# A nanobody against a four-helix bundle

The target is a four-helix bundle protein from Chitinophagaceae, possibly one domain of a longer chain. The site is a helical face on which leucine, isoleucine and tyrosine lie among charged and polar side chains.

Target sequence: MKEIIRLEDLEIYQLALEIGDYVWNIVIRWDYLAKRTIGSQFIEAVDSIAANISEGYGRYFFKDRKQFCYYSRGSLMETKTWSAKAHNRQLITKEEFDLLSQKLKILHYKLNTYIKALKDNTGS

Starting nanobody (VHH): QVQLQESGGGLVQAGGSLRLSCAASGSIFSRSFLGWYRQAPGKQREFVAISFRDFTSDAGSVKGRFTISRDNAKNTVYLQMNSLEPEDTAVYYCNVNRRSDNYWGQGTQVTVSA

Co-folded model of the target and the binder:
Amino acid sequence: MKEIIRLEDLEIYQLALEIGDYVWNIVIRWDYLAKRTIGSQFIEAVDSIAANISEGYGRYFFKDRKQFCYYSRGSLMETKTWSAKAHNRQLITKEEFDLLSQKLKILHYKLNTYIKALKDNTGS
Amino acid sequence: QVQLQESGGGLVQAGGSLRLSCAASGSIFSRSFLGWYRQAPGKQREFVAISFRDFTSDAGSVKGRFTISRDNAKNTVYLQMNSLEPEDTAVYYCNVNRRSDNYWGQGTQVTVSA
């Protein structure tokens, strides 16, 4: 039997943190107005992906863990919106937008797989 | 620091195939997003394909024709391009990304003749 994975070793958590860092390093270079408006929303949404995963991971009941994964997925979808807005307002390049979109696609897939695994393990 | 060396570009007739390779120096390869992008004259550089561990994805414009793969032991990412069309003519760039580390190759020219 495999031992329980620590939060910091959980792949979806690591990927969510990486995506947060990617967005941070883009937004930190924007001018003040962009940071204060779209930048703050963008960072909050992207950082909430990892934050919701970690909160669910700290819950005793798998039903609660799954619910926070749903919140994380919601923050992921919100991040897609802010990414599209940033691109349309020429705050990120097409290259940055495309790479972020692919990172989010990969995380979305892996998060759904994780949620299914939680559902399969909630029967006792 | 990571250095990227692309190879395998060239001239090919429509319907033909090419395999691009990108060799990377450094140790971050296995945990990185590996990608191929292309830039046609007068256009912005656009996404072609990405690999992360066992996951791959390609752009809709090349779906089913191009396959990205990786060999972590050789620190090499590949792009197998089949059923090439003249519209695929571009400079193809290898990309390695992890967090804030973002490395690009010099590019390799692919020209597809009618």

Residues are numbered sequentially along each chain, not by an antibody convention. Every structure and binding effect described here is a prediction rather than a measurement. Each trial makes replacements in the nanobody and is compared with the parent sequence, the best design up to that point.

## The centre of the interface

Trial 1. Would adopting Phe33→Ile be worthwhile for binding?

Prediction: Not especially; binding barely changes, and the parent sequence stays. In CDR1, Phe33 lies against the target's Leu15, Glu18, Lys103 and Ile106, whereas the smaller isoleucine reaches only Ile106. The binder's Arg53 also loses its packing against target Glu11, but framework Trp104 gains packing and a hydrogen bond with target Glu95, which may compensate.

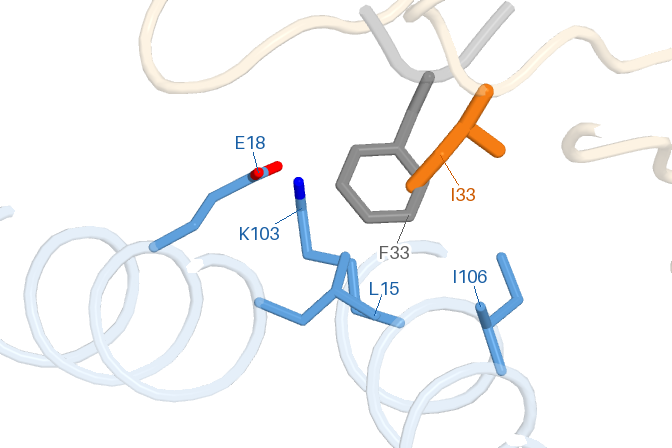
Phe33→Ile beside target Leu15, Glu18, Lys103 and Ile106, with the old side chain gray, the new one orange and the target's residues blue. Throughout, dashed lines are the polar contacts of just the one model drawn; the text counts only contacts that most of the models share.

Trial 2. A colleague thinks Asn97→Trp makes the nanobody bind more poorly. Is that true?

Prediction: Yes, far more poorly. Asn97 in CDR3 touches the target's Leu99 and hydrogen-bonds to its Lys103. The variant cannot be placed reliably, so its contacts are unknown. Tryptophan is bulky and has no side-chain oxygen to accept a bond from lysine, and either could matter.

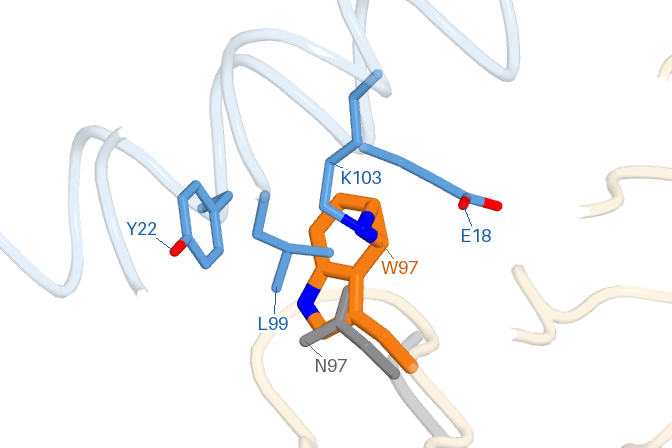
Asn97→Trp near target Glu18, Tyr22, Leu99 and Lys103.

Trial 3. Is there any binding penalty from Phe52→His with Asp54→Gly?

Prediction: Yes, a large one, and no dependable binding mode emerges. In CDR2, Phe52 rests on the target's Leu15, Ile106 and Lys110, while Asp54 forms a salt bridge with that lysine. Histidine is less hydrophobic and glycine has no charge, so both interactions may suffer, in unknown shares.

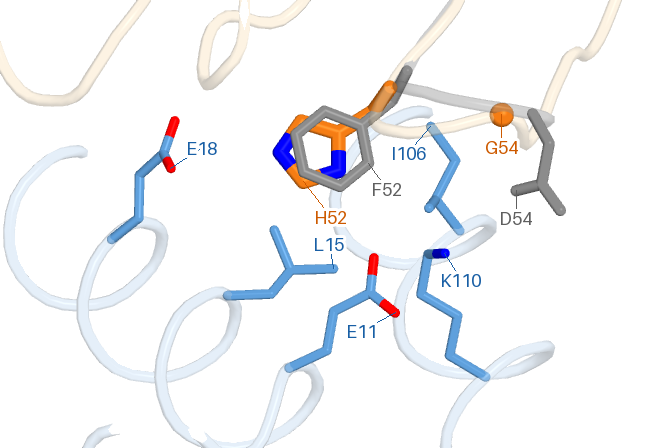
Phe52→His and Asp54→Gly near target Glu11, Leu15, Glu18, Ile106 and Lys110.

Trial 4. Does the variant with Phe33→His and Phe52→Tyr bind less well than the parent sequence?

Prediction: Yes, much less well, with an uncertain position on the target. Both phenylalanines cover the target's Leu15 and Ile106. The replacements keep the rings but add polar atoms, which may be costly to bury against hydrocarbon. Neither can be blamed individually.

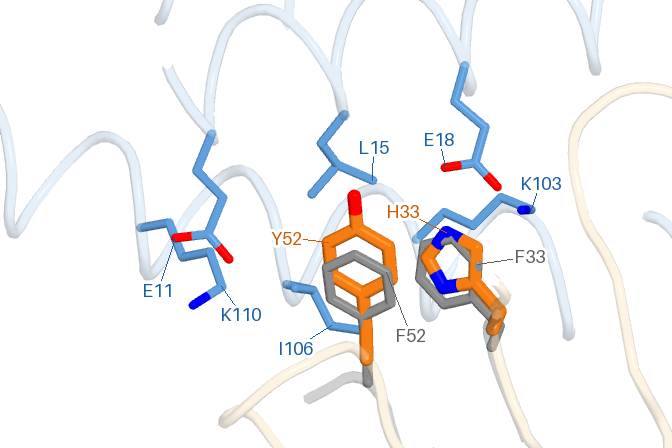
Phe33→His and Phe52→Tyr near target Glu11, Leu15, Glu18, Lys103, Ile106 and Lys110.

Trial 5. Would Phe33→Gln with Ser57→Trp be worth keeping?

Prediction: No, binding declines sharply, and the model settles on no clear complex. Ser57 in CDR2 hydrogen-bonds to the target's Gln102 and Lys105, and tryptophan might crowd out those bonds. Glutamine meanwhile puts an amide where Phe33 covers a hydrophobic patch. Either could be responsible.

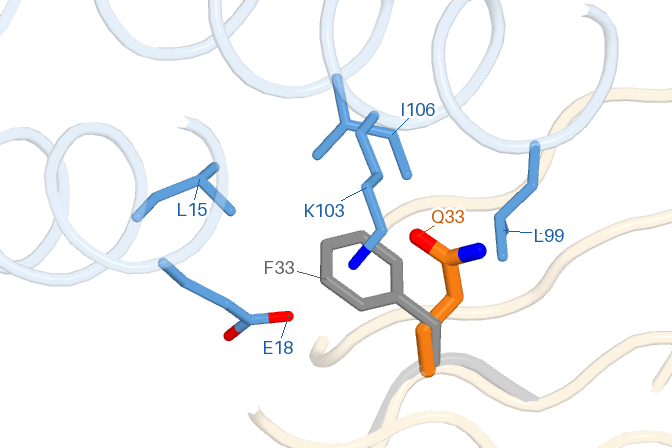
Phe33→Gln, with the variant laid onto the parent's pose, near target Leu15, Glu18, Leu99, Lys103 and Ile106.

## The rim and neighbouring side chains

Trial 6. The colleague expects Arg53→Phe with Phe55→Tyr to weaken binding. Does it?

Prediction: Yes, binding is weaker. Arg53 in CDR2 packs against the target's Glu11 and pairs with its charge, while phenylalanine finds no lasting partner. Phe55 touches the target's Ile106 and Tyr109, but tyrosine keeps only Tyr109. The binder's Arg99 gains packing and a salt bridge with target Asp21, apparently too little to offset these losses.

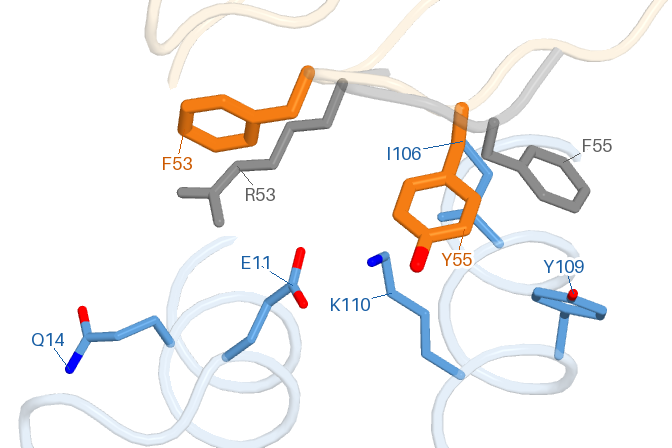
Phe55→Tyr and Arg53→Phe near target Glu11, Gln14, Ile106, Tyr109 and Lys110.

Trial 7. Do Arg53→Leu and Ser100→Tyr carry a binding penalty?

Prediction: None, and no bonus either, so the parent sequence stays. Leu53 gives up the salt bridge but still lies against the target's Glu11. In CDR3, Ser100 touches only target Asn25, whereas tyrosine also reaches target Asp21, with which the binder's Arg99 now pairs. Gains and losses may cancel.

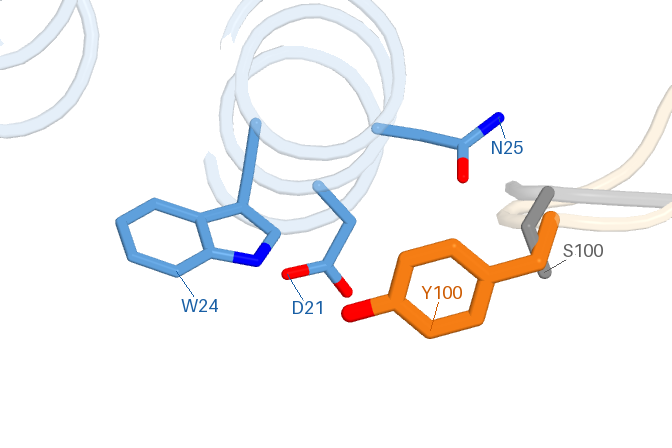
Ser100→Tyr near target Asp21, Trp24 and Asn25.

Trial 8. With Asn97→Leu and Arg99→Gln, does the nanobody bind less well?

Prediction: Yes, far less well, and its placement is unreliable. Leucine is close to asparagine in size but cannot hydrogen-bond to the target's Lys103. Glutamine removes the charge of Arg99, which rests against target Glu18. Trial 2 makes position 97 the likelier cause, though the pair leaves this open.

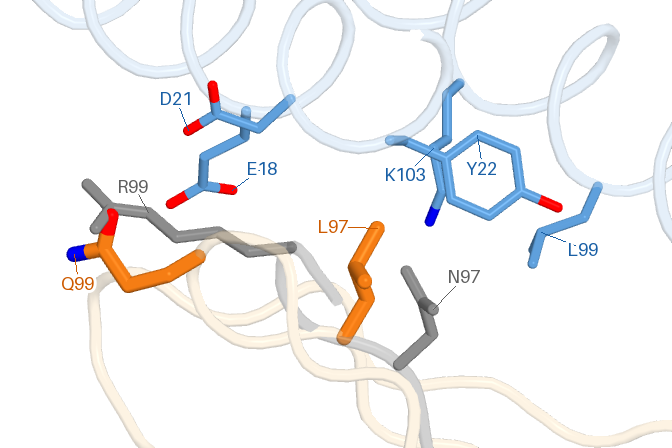
Asn97→Leu and Arg99→Gln near target Glu18, Asp21, Tyr22, Leu99 and Lys103.

Trial 9. If Arg53→Leu and Asp54→Asn were adopted, would binding benefit?

Prediction: No, it declines. Leu53 again touches the target's Glu11 without a salt bridge, and neutral Asn54 loses hold of target Lys110. Elsewhere, the binder's Arg99 pairs with target Asp21, and framework Gln44 leaves target Lys94. Since Leu53 is tolerated in trial 7, the lost charge at 54 is a reasonable suspect, although Tyr100 may have masked a cost there.

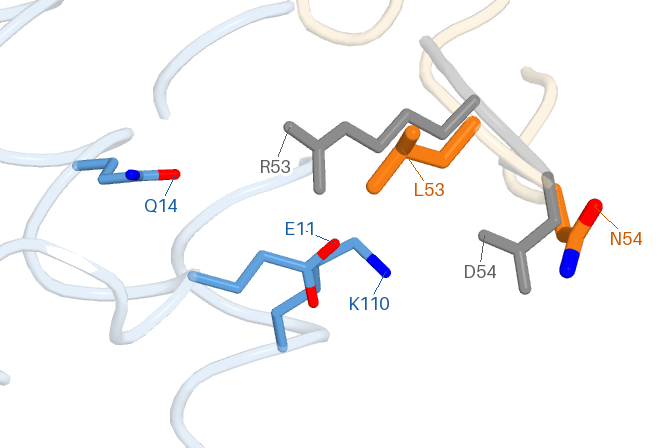
Arg53→Leu and Asp54→Asn near target Glu11, Gln14 and Lys110.

Trial 10. Is the colleague right to think that Phe33→Ile with Phe55→Leu binds more poorly?

Prediction: Yes, by a wide margin, and no trustworthy complex forms. Ile33 alone changes little in trial 1, which points to Leu55 or to the combination. Both original rings touch the target's Ile106, and shrinking them together may leave it poorly covered.

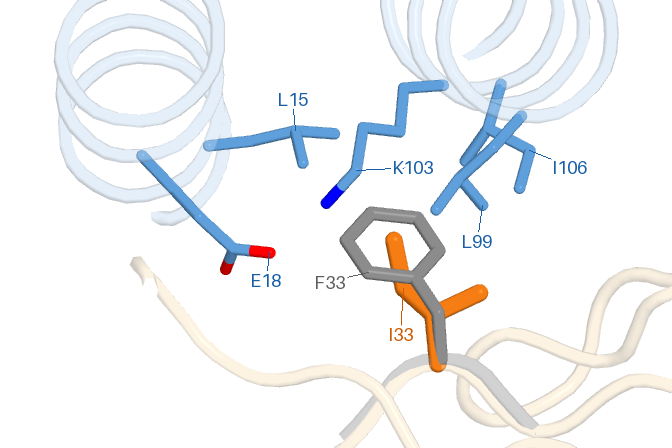
Phe33→Ile, with the variant laid onto the parent's pose, near target Leu15, Glu18, Leu99, Lys103 and Ile106.

Trial 11. Any binding penalty from Phe33→Leu with Ser57→Thr?

Prediction: Yes, a heavy one, leaving the binding mode unresolved. Leucine stays hydrophobic beside the target's Leu15 and Ile106, and threonine retains a hydroxyl for its Gln102 and Lys105. Their different shapes may fit badly, but no contacts are available to explain so large a loss.

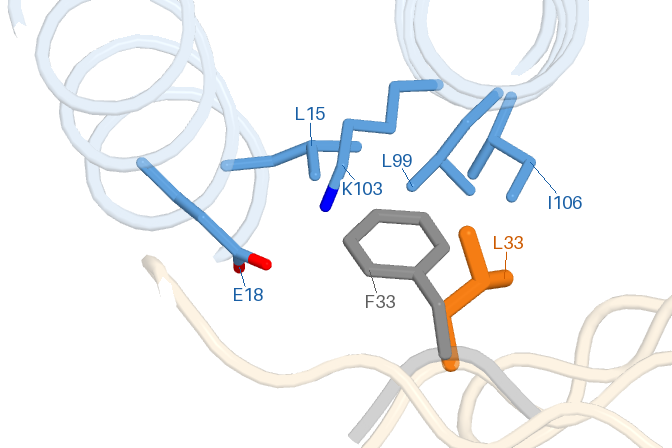
Phe33→Leu near target Leu15, Glu18, Leu99, Lys103 and Ile106.

## Along CDR2 and CDR3

Trial 12. Does the variant with Phe52→Trp and Arg99→Ala bind less well?

Prediction: No, it binds better and becomes the parent sequence. Trp52 keeps the contacts with the target's Leu15, Ile106 and Lys110 and extends to its Glu11. Ala99 replaces arginine's packing against target Glu18 with a backbone hydrogen bond. A broader ring and a closer-fitting CDR3 could each help, and the trial does not separate them.

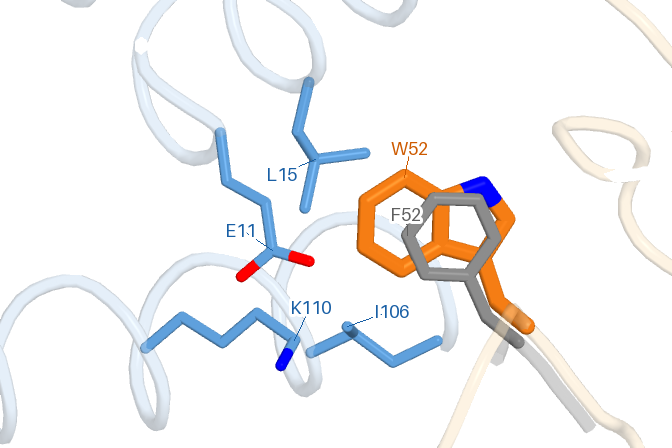
Phe52→Trp near target Glu11, Leu15, Ile106 and Lys110.

Trial 13. Would Arg31→Lys with Ser57→Asn be worth keeping?

Prediction: Yes, binding improves, and both are carried forward. Arg31 in CDR1 only grazes the target's Gln14, and lysine makes no steady contact. Asn57 retains serine's hydrogen bond to target Gln102 and packs against target Lys105 instead of bonding to it. Framework Arg45 loses its salt bridge with target Glu95. These contacts do not clearly explain the gain.

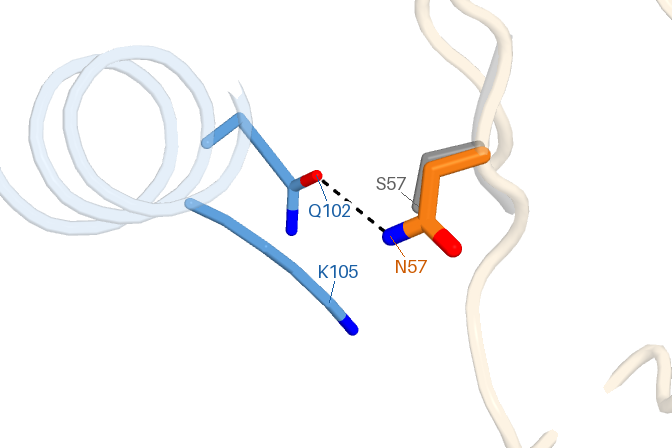
Ser57→Asn near target Gln102 and Lys105.

Trial 14. The colleague suspects that Asn97→Ile with Ser100→Asp weakens binding. Is that so?

Prediction: Yes, severely, with no credible placement on the target. Isoleucine, like tryptophan and leucine before it, cannot accept a hydrogen bond from the target's Lys103. Asp100, replacing the serine beside target Asn25, could also be repelled by nearby target Asp21.

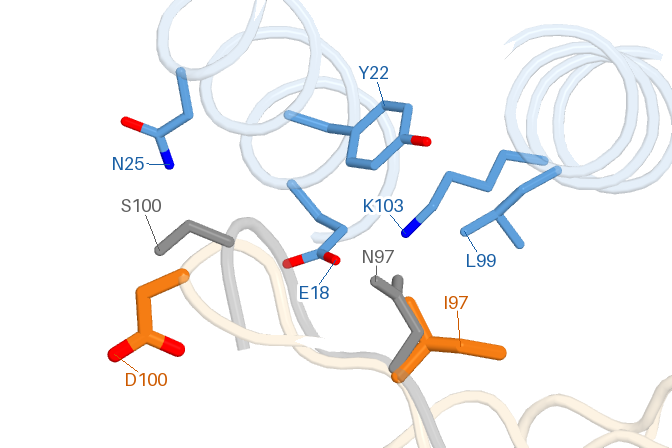
Asn97→Ile and Ser100→Asp near target Glu18, Tyr22, Asn25, Leu99 and Lys103.

Trial 15. Is there a binding penalty from Ile50→Leu with Arg53→Lys?

Prediction: Yes, a large one. In CDR2, Leu50 keeps isoleucine's contact with the target's Gln102 and adds its Leu99, while the binder's Arg45 regains its salt bridge with target Glu95. Lys53 preserves the hydrogen bond that arginine now makes to target Gln14 but loses both packing and charge pairing with target Glu11. That loss may matter, as may leucine's different branching.

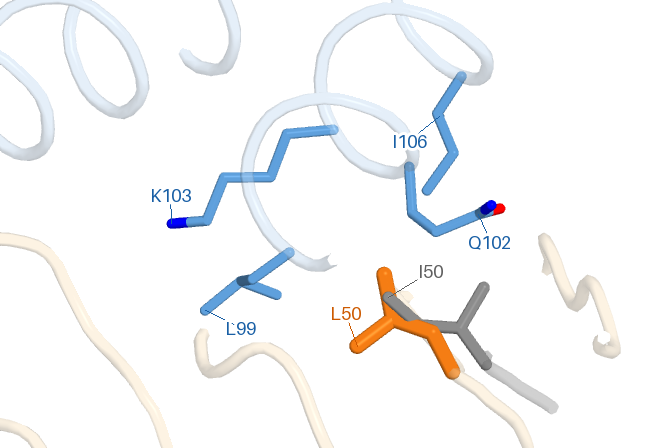
Ile50→Leu near target Leu99, Gln102, Lys103 and Ile106.

Trial 16. Does the Ser100→Gly variant bind less well than the parent sequence?

Prediction: No, it binds better and is kept. Glycine barely brushes the target's Asn25, against which serine packs, but the binder's Asn97 gains contact with target Tyr22. Glycine's backbone freedom may let CDR3 settle more favorably.

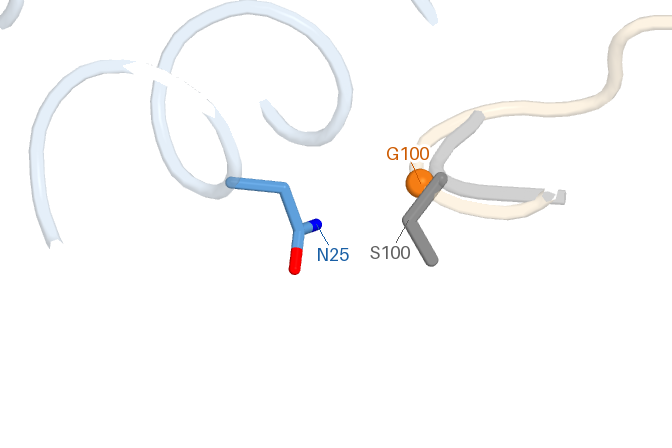
Ser100→Gly near target Asn25.

## The whole interface

The best design carries Arg31→Lys, Phe52→Trp, Ser57→Asn, Arg99→Ala and Ser100→Gly. It is predicted to bind far better than the start, with a confidently modelled interface.

Final nanobody: QVQLQESGGGLVQAGGSLRLSCAASGSIFSKSFLGWYRQAPGKQREFVAISWRDFTNDAGSVKGRFTISRDNAKNTVYLQMNSLEPEDTAVYYCNVNRAGDNYWGQGTQVTVSA

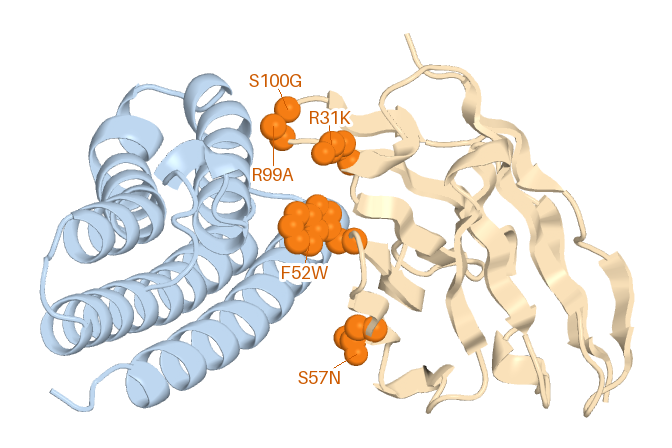
The final complex, with the target pale blue, the binder pale orange and the side chains that differ from the start as orange spheres.

The predictions favor hydrophobic rings around the target's Ile106. The binder's Phe33 and Trp52 also cover target Leu15, and its Phe55 reaches target Tyr109. Isoleucine is tolerated at 33 when it is the only change.

Around this centre, they favor matched polar partners: binder Asn97 for target Lys103, Asp54 for Lys110, Arg53 for Glu11 and Gln14, and Asn57 for Gln102. Small residues suit binder positions 99 and 100, although tyrosine at 100 is tolerated alongside Leu53. The framework contributes too, with Phe47 against target Asp98 and Gln102, and Arg45 and Trp104 against target Glu95, though no trial replaces these.

The predictions argue against hydrophobic replacements for binder Asn97, added polarity at 33 or 52, shrinking 33 and 55 together, removing the charge at 54, and leaving target Glu11 without contact from position 53. Most of these cautions come from paired replacements, so the part played by any one residue remains an inference.